# Mutating a minibinder against TcpC

The target was the conjugative transposon protein TcpC from Robinsoniella sp. RHS.

Target sequence: MEYALKADQPDASTMVTDETSSKEIYSFLETFFKFMATGTTEELRYYTKSEVESLKGIYEFIRLDNVAIYQEKEGYQVFTDVWMQDVSTKAEILMQTSVTLVREQDRYVVSEINYGNGGIK

Starting binder sequence: MSEFVARMRAIHDFLEELERELSGTDTIRKRLRVDGVTIDFTIGLPRDERTERIFERLLRRLRRRLRAIRRRYR

The predicted pose of the binder on its target:
């Protein structure tokens, strides 16, 4: 049973299908969530404008699943399933996540992270 | 602190408390869906009424905490 925290979905016509852009964004998000899991808050701030604290090694990043990228006027909206493992218990946690990216000076920066996605198909 | 991080910390606290309070030789795989989060873990649970009460108490606490986090951020 799935839920949607927000019913809004971007227009399918804005979906990013270009392999180069998709790989760049995917790789950036892997790095970002890896730092969120095990990096320092100071390291994480390089990649984000949002107020995000690191989880400081309580979790390890496993992978991203079901990545869907949509072009917006000045960036991207990305929906993904984020998998992390709790280090002490080995429990695996799935978080359905949406991420807003902006492009600044030839790099990606996370401007917003929300819990839940609009039912990505 | 983002809602994502707040939720992950709440889940971590639940898992650590669960492991600390519940000890046993039997292990079972559990998959929970709590406020839209899927938690997939293995836990040793003695099959007795006291253990089940502790698990349910901790789970209710986690549910309340996740709902509070959701309200705080939207």
């Amino acid at each position: 049973m799935e839920y949607a925290l927000k019913a809004d979905q971007p227009d399918a016509s804005t979906m990013v299908t270009d392999e180069t852009s998709s790989k760049e964004i995917y790789s950036f998000l892997e790095t970002f969530f890896k730092f969120m899991a095990t990096g320092t808050t100071e390291e994480l701030r390089y990649y984000t404008k949002s107020e995000v604290e690191s989880l400081k090694g309580i979790y390890e990043f496993i992978r991203l699943d079901n990545v869907a990228i949509y072009q917006e006027k000045e960036g991207y909206q990305v929906f993904t399933d984020v998998w992390m493992q709790d280090v002490s218990t080995k429990a695996e946690i799935l978080m359905q996540t949406s991420v807003t990216l902006v492009r600044e000076q030839d790099r990606y920066v996370v401007s917003e992270i929300n819990y839940g996605n609009g039912g990505i198909k | 602190m983002s809602e994502f991080v707040a939720r992950m910390r709440a889940i971590h606290d639940f898992l650590e408390e669960l492991e600390r309070e519940l000890s046993g030789t039997d292990t079972i795989r559990k998959r929970l869906r709590v406020d839209g989060v899927t938690i997939d873990f293995t836990i040793g649970l003695p099959r007795d009424e006291r253990t089940e009460r502790i698990f349910e108490r901790l789970l209710r606490r986690l549910r309340r905490r996740l709902r509070a986090i959701r309200r705080r951020y939207r």

All structures and binding effects described here were computed, and none was measured.

## p.Glu19Asp/p.Arg33Met

In the starting binder, the first parent, Glu19 on helix 1 rested against target Thr89, and Arg33 on strand 1 hydrogen-bonded to target Gln96. In the prediction, this pair neither helped nor hurt binding and was set aside. The shorter Asp19 only grazed Thr89 and Met33 found no lasting partner, while binder Met1 picked up contacts elsewhere. Either the old interactions mattered little or their loss was offset.

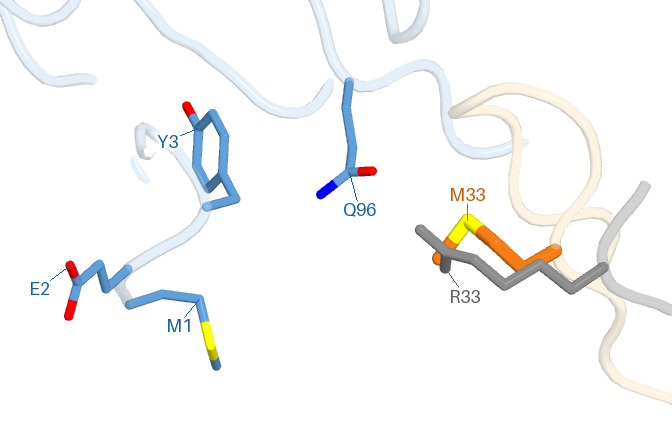
The p.Arg33Met site near target Tyr3 and Gln96, with the old side chain gray, the new one orange and target residues blue. Each close-up shows one of several predicted models, with close polar atoms joined by dashes; the description keeps to bonds found in a majority of the models.

## p.Val5Leu/p.Glu19Lys

On helix 1, Val5 skimmed target Met36, Val52, Glu53 and Leu55, while Glu19 met target Thr89. This variant was predicted to bind about as well as the parent and was not kept. Leu5 settled against Met36, Val52 and Leu55, and Lys19 added hydrogen bonds to target Ser88. Binder Glu3, Phe4 and Arg7 lost some packing, however, which may have cancelled the gains.

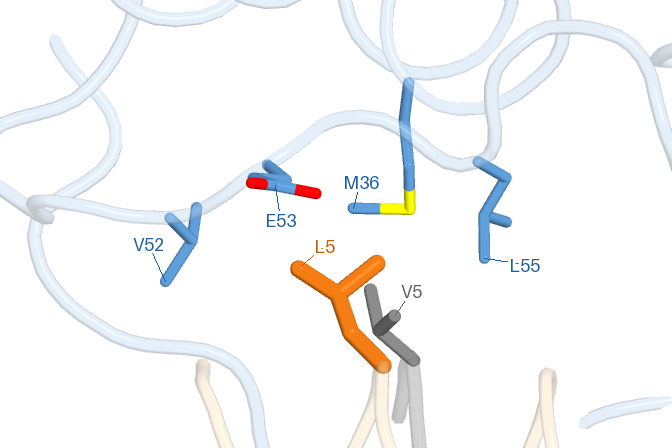
The p.Val5Leu site with target Met36, Val52, Glu53 and Leu55.

## p.Arg9Leu

Arg9 on helix 1 formed a salt bridge with target Glu53 and a hydrogen bond to the backbone of target Ser54, but lay near the target's positive Lys56. My read of the prediction was a probable gain in affinity, and this variant became the parent. Leu9 lay against target Leu55. Hydrophobic contact and relief from charge repulsion plausibly outweighed the lost polar bonds, for which water competes.

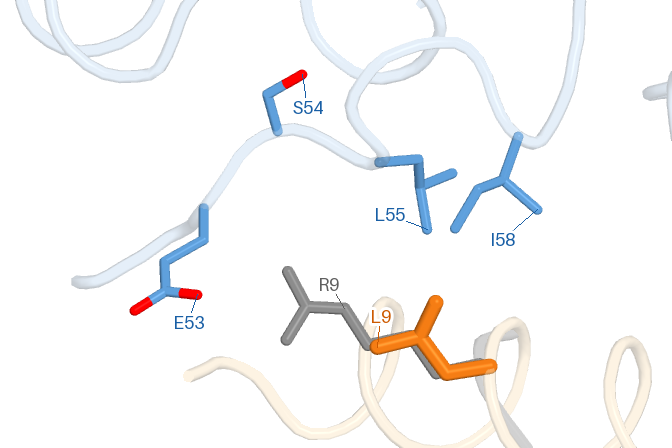
The p.Arg9Leu site with target Glu53, Ser54, Leu55 and Ile58.

## p.Asp35Lys

Asp35, in the loop between the binder's strands, had no persistent contact with the target. The mutation amounted to a downgrade in predicted binding and was dropped. Lys35 found no partner either, and neighboring Gly36 gained a backbone hydrogen bond with target Gln96. These contacts did not explain the loss.

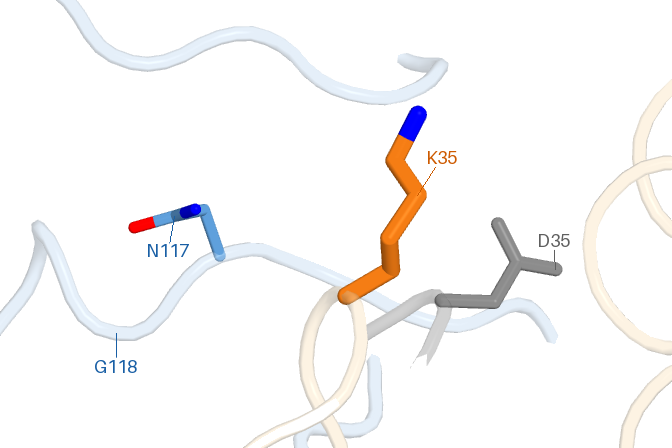
The p.Asp35Lys site with target Asn117 and Gly118.

## p.Ile11Trp

Ile11 on helix 1 sat against target Ile93. With tryptophan there, the modelled interface became weaker, so the parent stood. Trp11 only brushed target Tyr59 and Ile93. Although the binder's N-terminal end gained contacts with target Glu53, its Phe4 lost target Phe33 and its Met8 lost target Met84 and Ile93. The bulky indole probably fitted poorly and unsettled its neighbors.

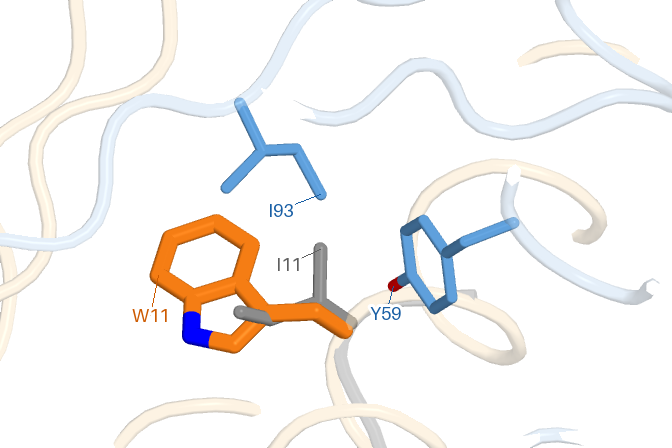
The p.Ile11Trp site with target Tyr59 and Ile93.

## p.Met8Arg/p.Glu16Asn

Met8 on helix 1 nestled among target Leu55, Tyr59, Met84, Ile93 and Met95, and Glu16, two turns along, hydrogen-bonded to target Ser88. With both mutations made, binding was expected to be poorer, and neither was kept. Asn16 preserved the bond, but Arg8 lost Met84 and Ile93, and binder Val5 and Leu9 came off Leu55. I suspected the charge placed in a hydrophobic patch, though this pair alone could not establish that.

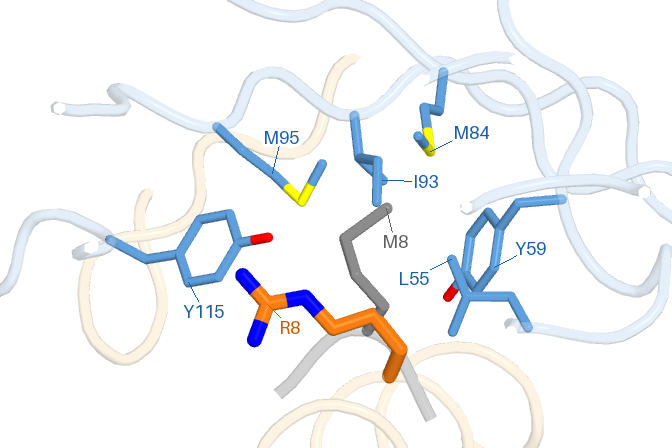
The p.Met8Arg site with target Leu55, Tyr59, Met84, Ile93 and Met95.

## p.Met8Val/p.His12Leu

Met8 occupied that same patch, while His12, a helical turn away, touched target Ile58 and Tyr59 and hydrogen-bonded to target Asp86. When evaluated, the pair hurt predicted binding severely and was rejected. The binder could not be placed reliably, so there were no new contacts to read. Valine lacks methionine's reach and leucine cannot make histidine's side-chain hydrogen bond; either or both could have been responsible.

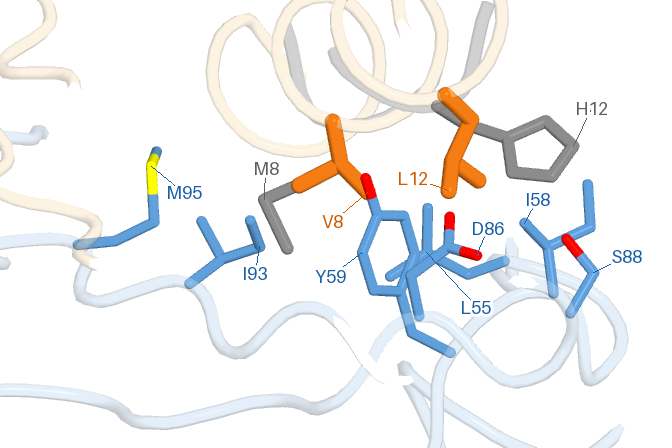
The p.Met8Val/p.His12Leu variant laid onto the parent's pose, with target Leu55, Ile58, Tyr59, Asp86, Ile93 and Met95.

## p.Glu16Asp/p.Phe41Ile

Glu16 on helix 1 hydrogen-bonded to target Ser88, and Phe41 on strand 2 leaned on target Ala91. I read the computed result as a probable loss in affinity, and the parent stayed. Asp16 no longer held a target contact, and Ile41 scarcely reached Ala91. Both replacements may simply have been too short, but their effects could not be separated.

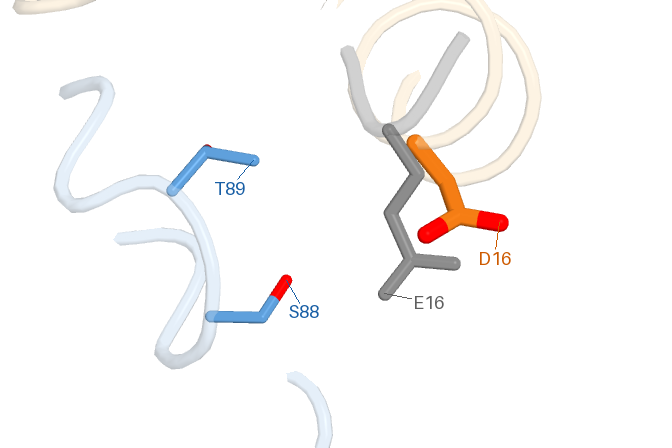
The p.Glu16Asp site with target Ser88 and Thr89.

## p.Glu3Asp/p.Ile11Leu

On helix 1, Glu3 lay against target Tyr115 and Ile11 against target Ile93. The pair counted as a downgrade to modelled binding and was discarded. Asp3 hardly reached Tyr115. Leu11 still met Ile93, but binder Ile39 lost that residue and binder Leu9 lost target Leu55. Even conservative changes of shape seemed able to disturb nearby packing, although neither was tested alone.

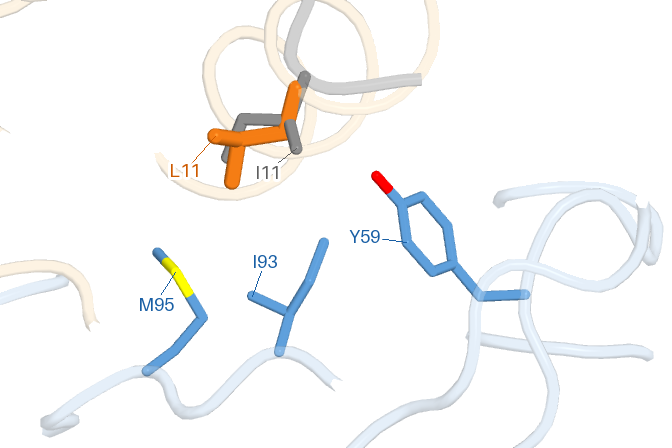
The p.Ile11Leu site with target Tyr59, Ile93 and Met95.

## p.Glu19Gln/p.Asp40Tyr

In this parent, Glu19 on helix 1 only grazed target Ser88 and Thr89. Asp40 on strand 2 paired through its backbone with target Glu92, bringing two negative side chains close. Under these mutations the predicted interface became neither stronger nor weaker, and they were not adopted. Gln19 met Thr89, and Tyr40 kept the pairing, removed the like charge and reached target Trp83. Binder Phe41 lost target Ala91, perhaps offsetting those gains.

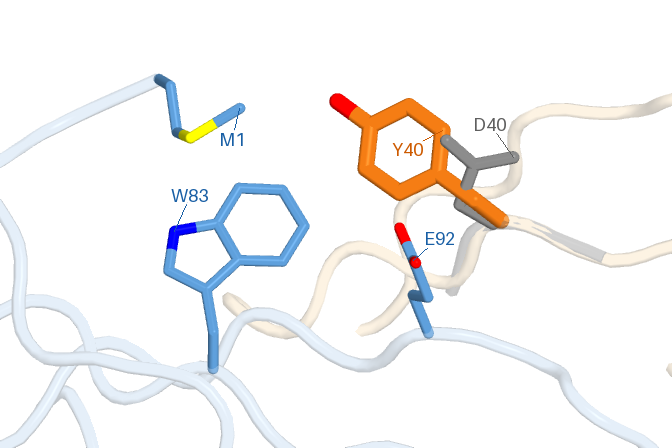
The p.Asp40Tyr site with target Met1, Trp83 and Glu92.

## p.Leu15Arg

Leu15 on helix 1 was tucked against target Asp86, Thr89 and Ala91. With arginine in its place, binding was predicted to be far poorer, so leucine stayed. Arg15 still touched Thr89 and Ala91 but lost Asp86, forming no salt bridge despite the opposite charge. The site probably suited a compact nonpolar group, and stripping water from a guanidinium would have been costly.

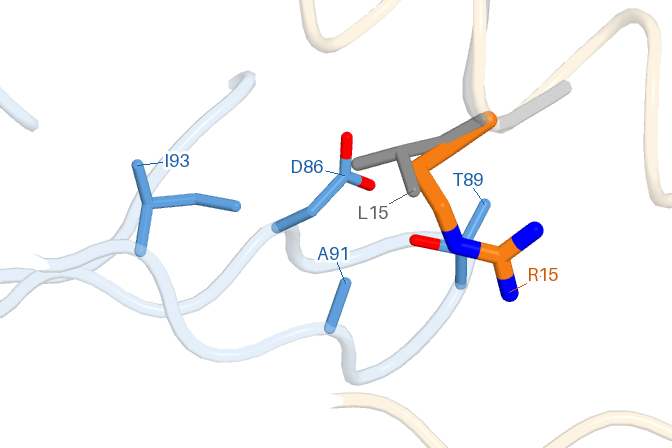
The p.Leu15Arg site with target Asp86, Thr89, Ala91 and Ile93.

## p.Asp35Lys/p.Gly36Ser

In the binder's loop, Asp35 had no regular partner and Gly36 lightly touched target Gln96. With both changed, expected binding was comparable to the parent's, and the parent was retained. Lys35 just brushed Gln96, whereas Ser36 rested on it and made a backbone hydrogen bond with it. Since p.Asp35Lys alone had been unfavorable, serine apparently compensated, perhaps through packing, as the backbone bond had also appeared without it.

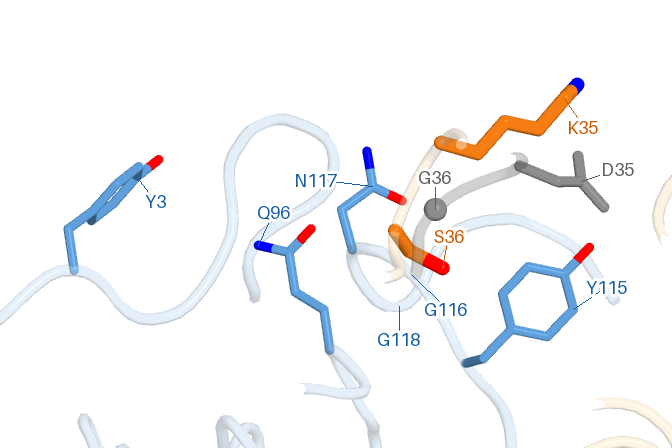
The p.Asp35Lys/p.Gly36Ser sites with target Gln96, Tyr115, Gly116 and Asn117.

## p.Glu3Lys/p.Phe4Leu

Early in helix 1, Glu3 touched target Tyr115, and Phe4 lay among target Phe33, Met36, Met84, Met95, Thr97 and Ile113. On evaluation, the pair neither helped nor hurt computed binding and was left behind. Lys3 made no stable contact, while Leu4 retained Met36, Met95 and Ile113. A smaller hydrophobe seemed adequate in this pocket, at least alongside Lys3.

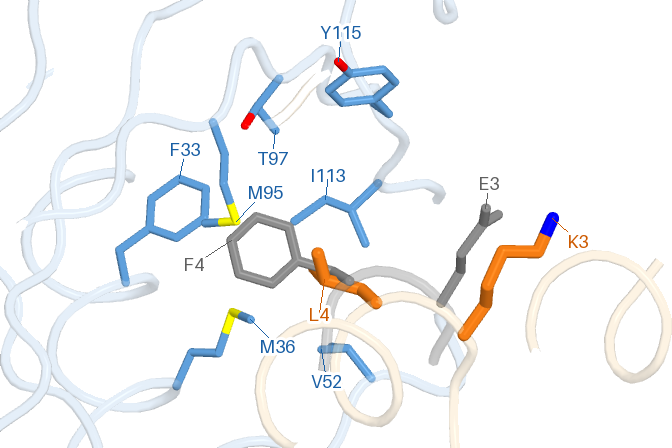
The p.Glu3Lys/p.Phe4Leu sites with target Phe33, Met36, Met95, Ile113 and Tyr115.

## p.Met8Arg

This mutation changed only Met8, the helix 1 residue surrounded by target Leu55, Tyr59, Met84, Ile93 and Met95. The variant was predicted to bind less avidly than the parent and was dropped. Arg8 again lost Met84 and Ile93, and binder Val5 and Leu9 again left Leu55. Arginine was thus enough to cause a loss without p.Glu16Asn, probably because its charged tip suited these nonpolar surroundings badly.

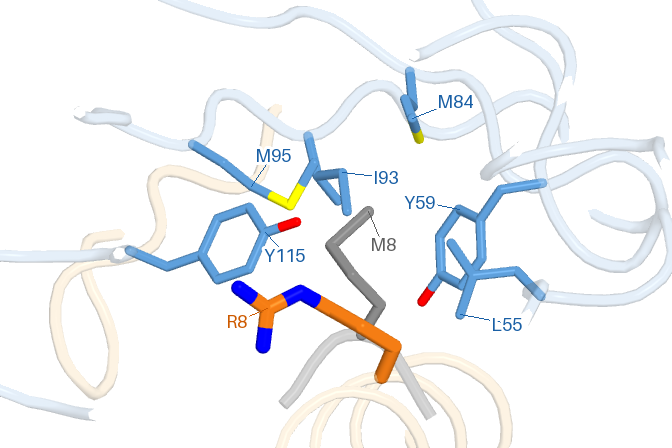
The p.Met8Arg site with target Leu55, Tyr59, Met84, Ile93, Met95 and Tyr115.

## p.Arg7Met/p.Thr42Val

Arg7 on helix 1 lay along target Tyr115 and hydrogen-bonded to it, while Thr42 on strand 2 had no consistent target contact. My reading of the model was a probable gain in affinity, and both mutations joined Leu9 in the parent.

The binder shifted on the target. Met7 stayed against Tyr115, Val42 met target Trp83 and paired through its backbone with target Glu92, and binder Thr38 paired with target Gln96. Some packing was lost, including that of Leu9 with target Leu55. Valine favors strands and may have encouraged the new pairing, but the credit belonged to the two mutations together.

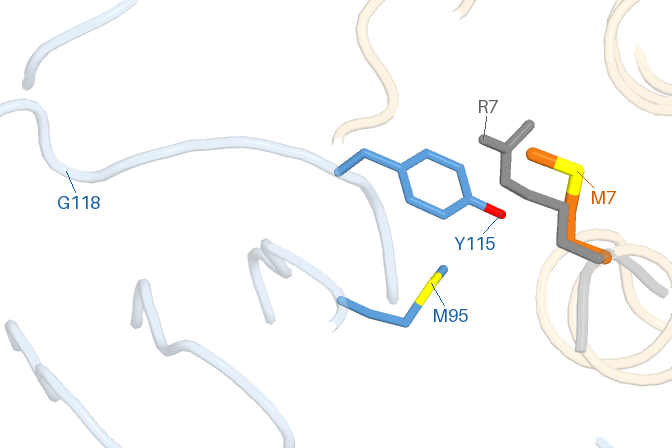
The p.Arg7Met site with target Met95, Tyr115 and Gly118.

## p.Val37Gly/p.Leu45Ala

On strand 2, Val37 rested against target Tyr115, and Leu45 made no sustained contact with the target. The pair was an upgrade to predicted binding and was carried forward. Gly37 hydrogen-bonded to Tyr115 through its backbone, binder Val34 both bonded to and lay against that tyrosine, and binder Phe4 gained target Thr97. Ala45 remained unengaged, and binder Thr38 and Ile43 lost some packing. Removing the valine side chain may have let the turn close around Tyr115, though a contribution from Ala45 could not be excluded.

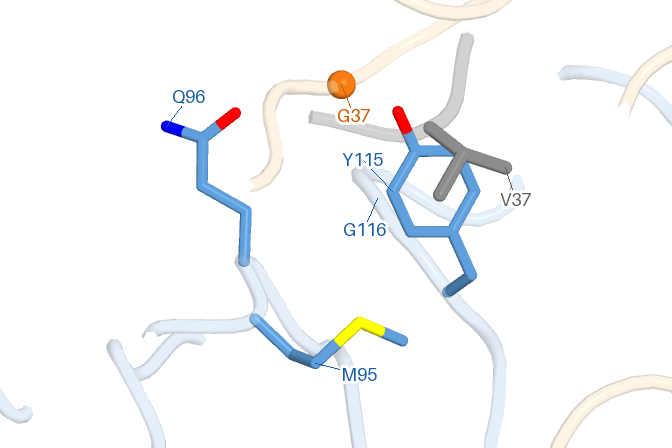
The p.Val37Gly site with target Met95, Gln96, Tyr115 and Gly116.

## p.Arg7Met/p.Arg9Leu/p.Val37Gly/p.Thr42Val/p.Leu45Ala

The best design overall combined these mutations. It was predicted to bind far better than the start, with a confidently modelled interface.

Final binder sequence: MSEFVAMMLAIHDFLEELERELSGTDTIRKRLRVDGGTIDFVIGAPRDERTERIFERLLRRLRRRLRAIRRRYR

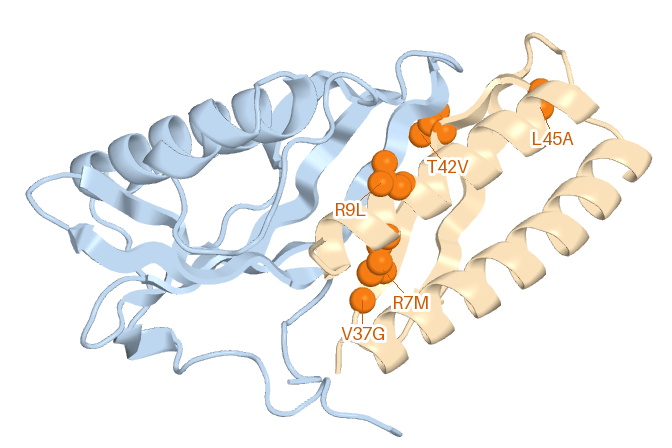
The final complex, with the target pale blue, the binder pale orange and the side chains that differ from the start as orange spheres.

The predictions favored a largely nonpolar face on binder helix 1. Phe4 lay against target Met36, Met95, Thr97 and Ile113, where leucine also seemed tolerable. Long, uncharged Met8 reached target Leu55, Tyr59, Met84 and Met95, while Ile11 and Leu15 covered target Ile93. Beside them, His12 and Glu16 hydrogen-bonded to target Asp86 and Ser88, respectively. Leucine was preferred to arginine at binder position 9, although its direct contact did not last, and position 19 appeared permissive.

They also favored backbone pairing along strand 2, with binder Thr38, Asp40 and Val42 opposite target Gln96, Leu94 and Glu92, a register two residues from the starting one. Nonpolar Val42 met target Trp83, and binder Met7, Val34 and Ile39 gathered around target Tyr115, with Gly37 offering its backbone.

The predictions argued against arginine at binder positions 8 and 15, tryptophan at 11, and lysine at 35 on its own. From paired mutations only, they also discouraged smaller side chains at 16 and 41, Asp3 with Leu11, and especially Val8 with Leu12.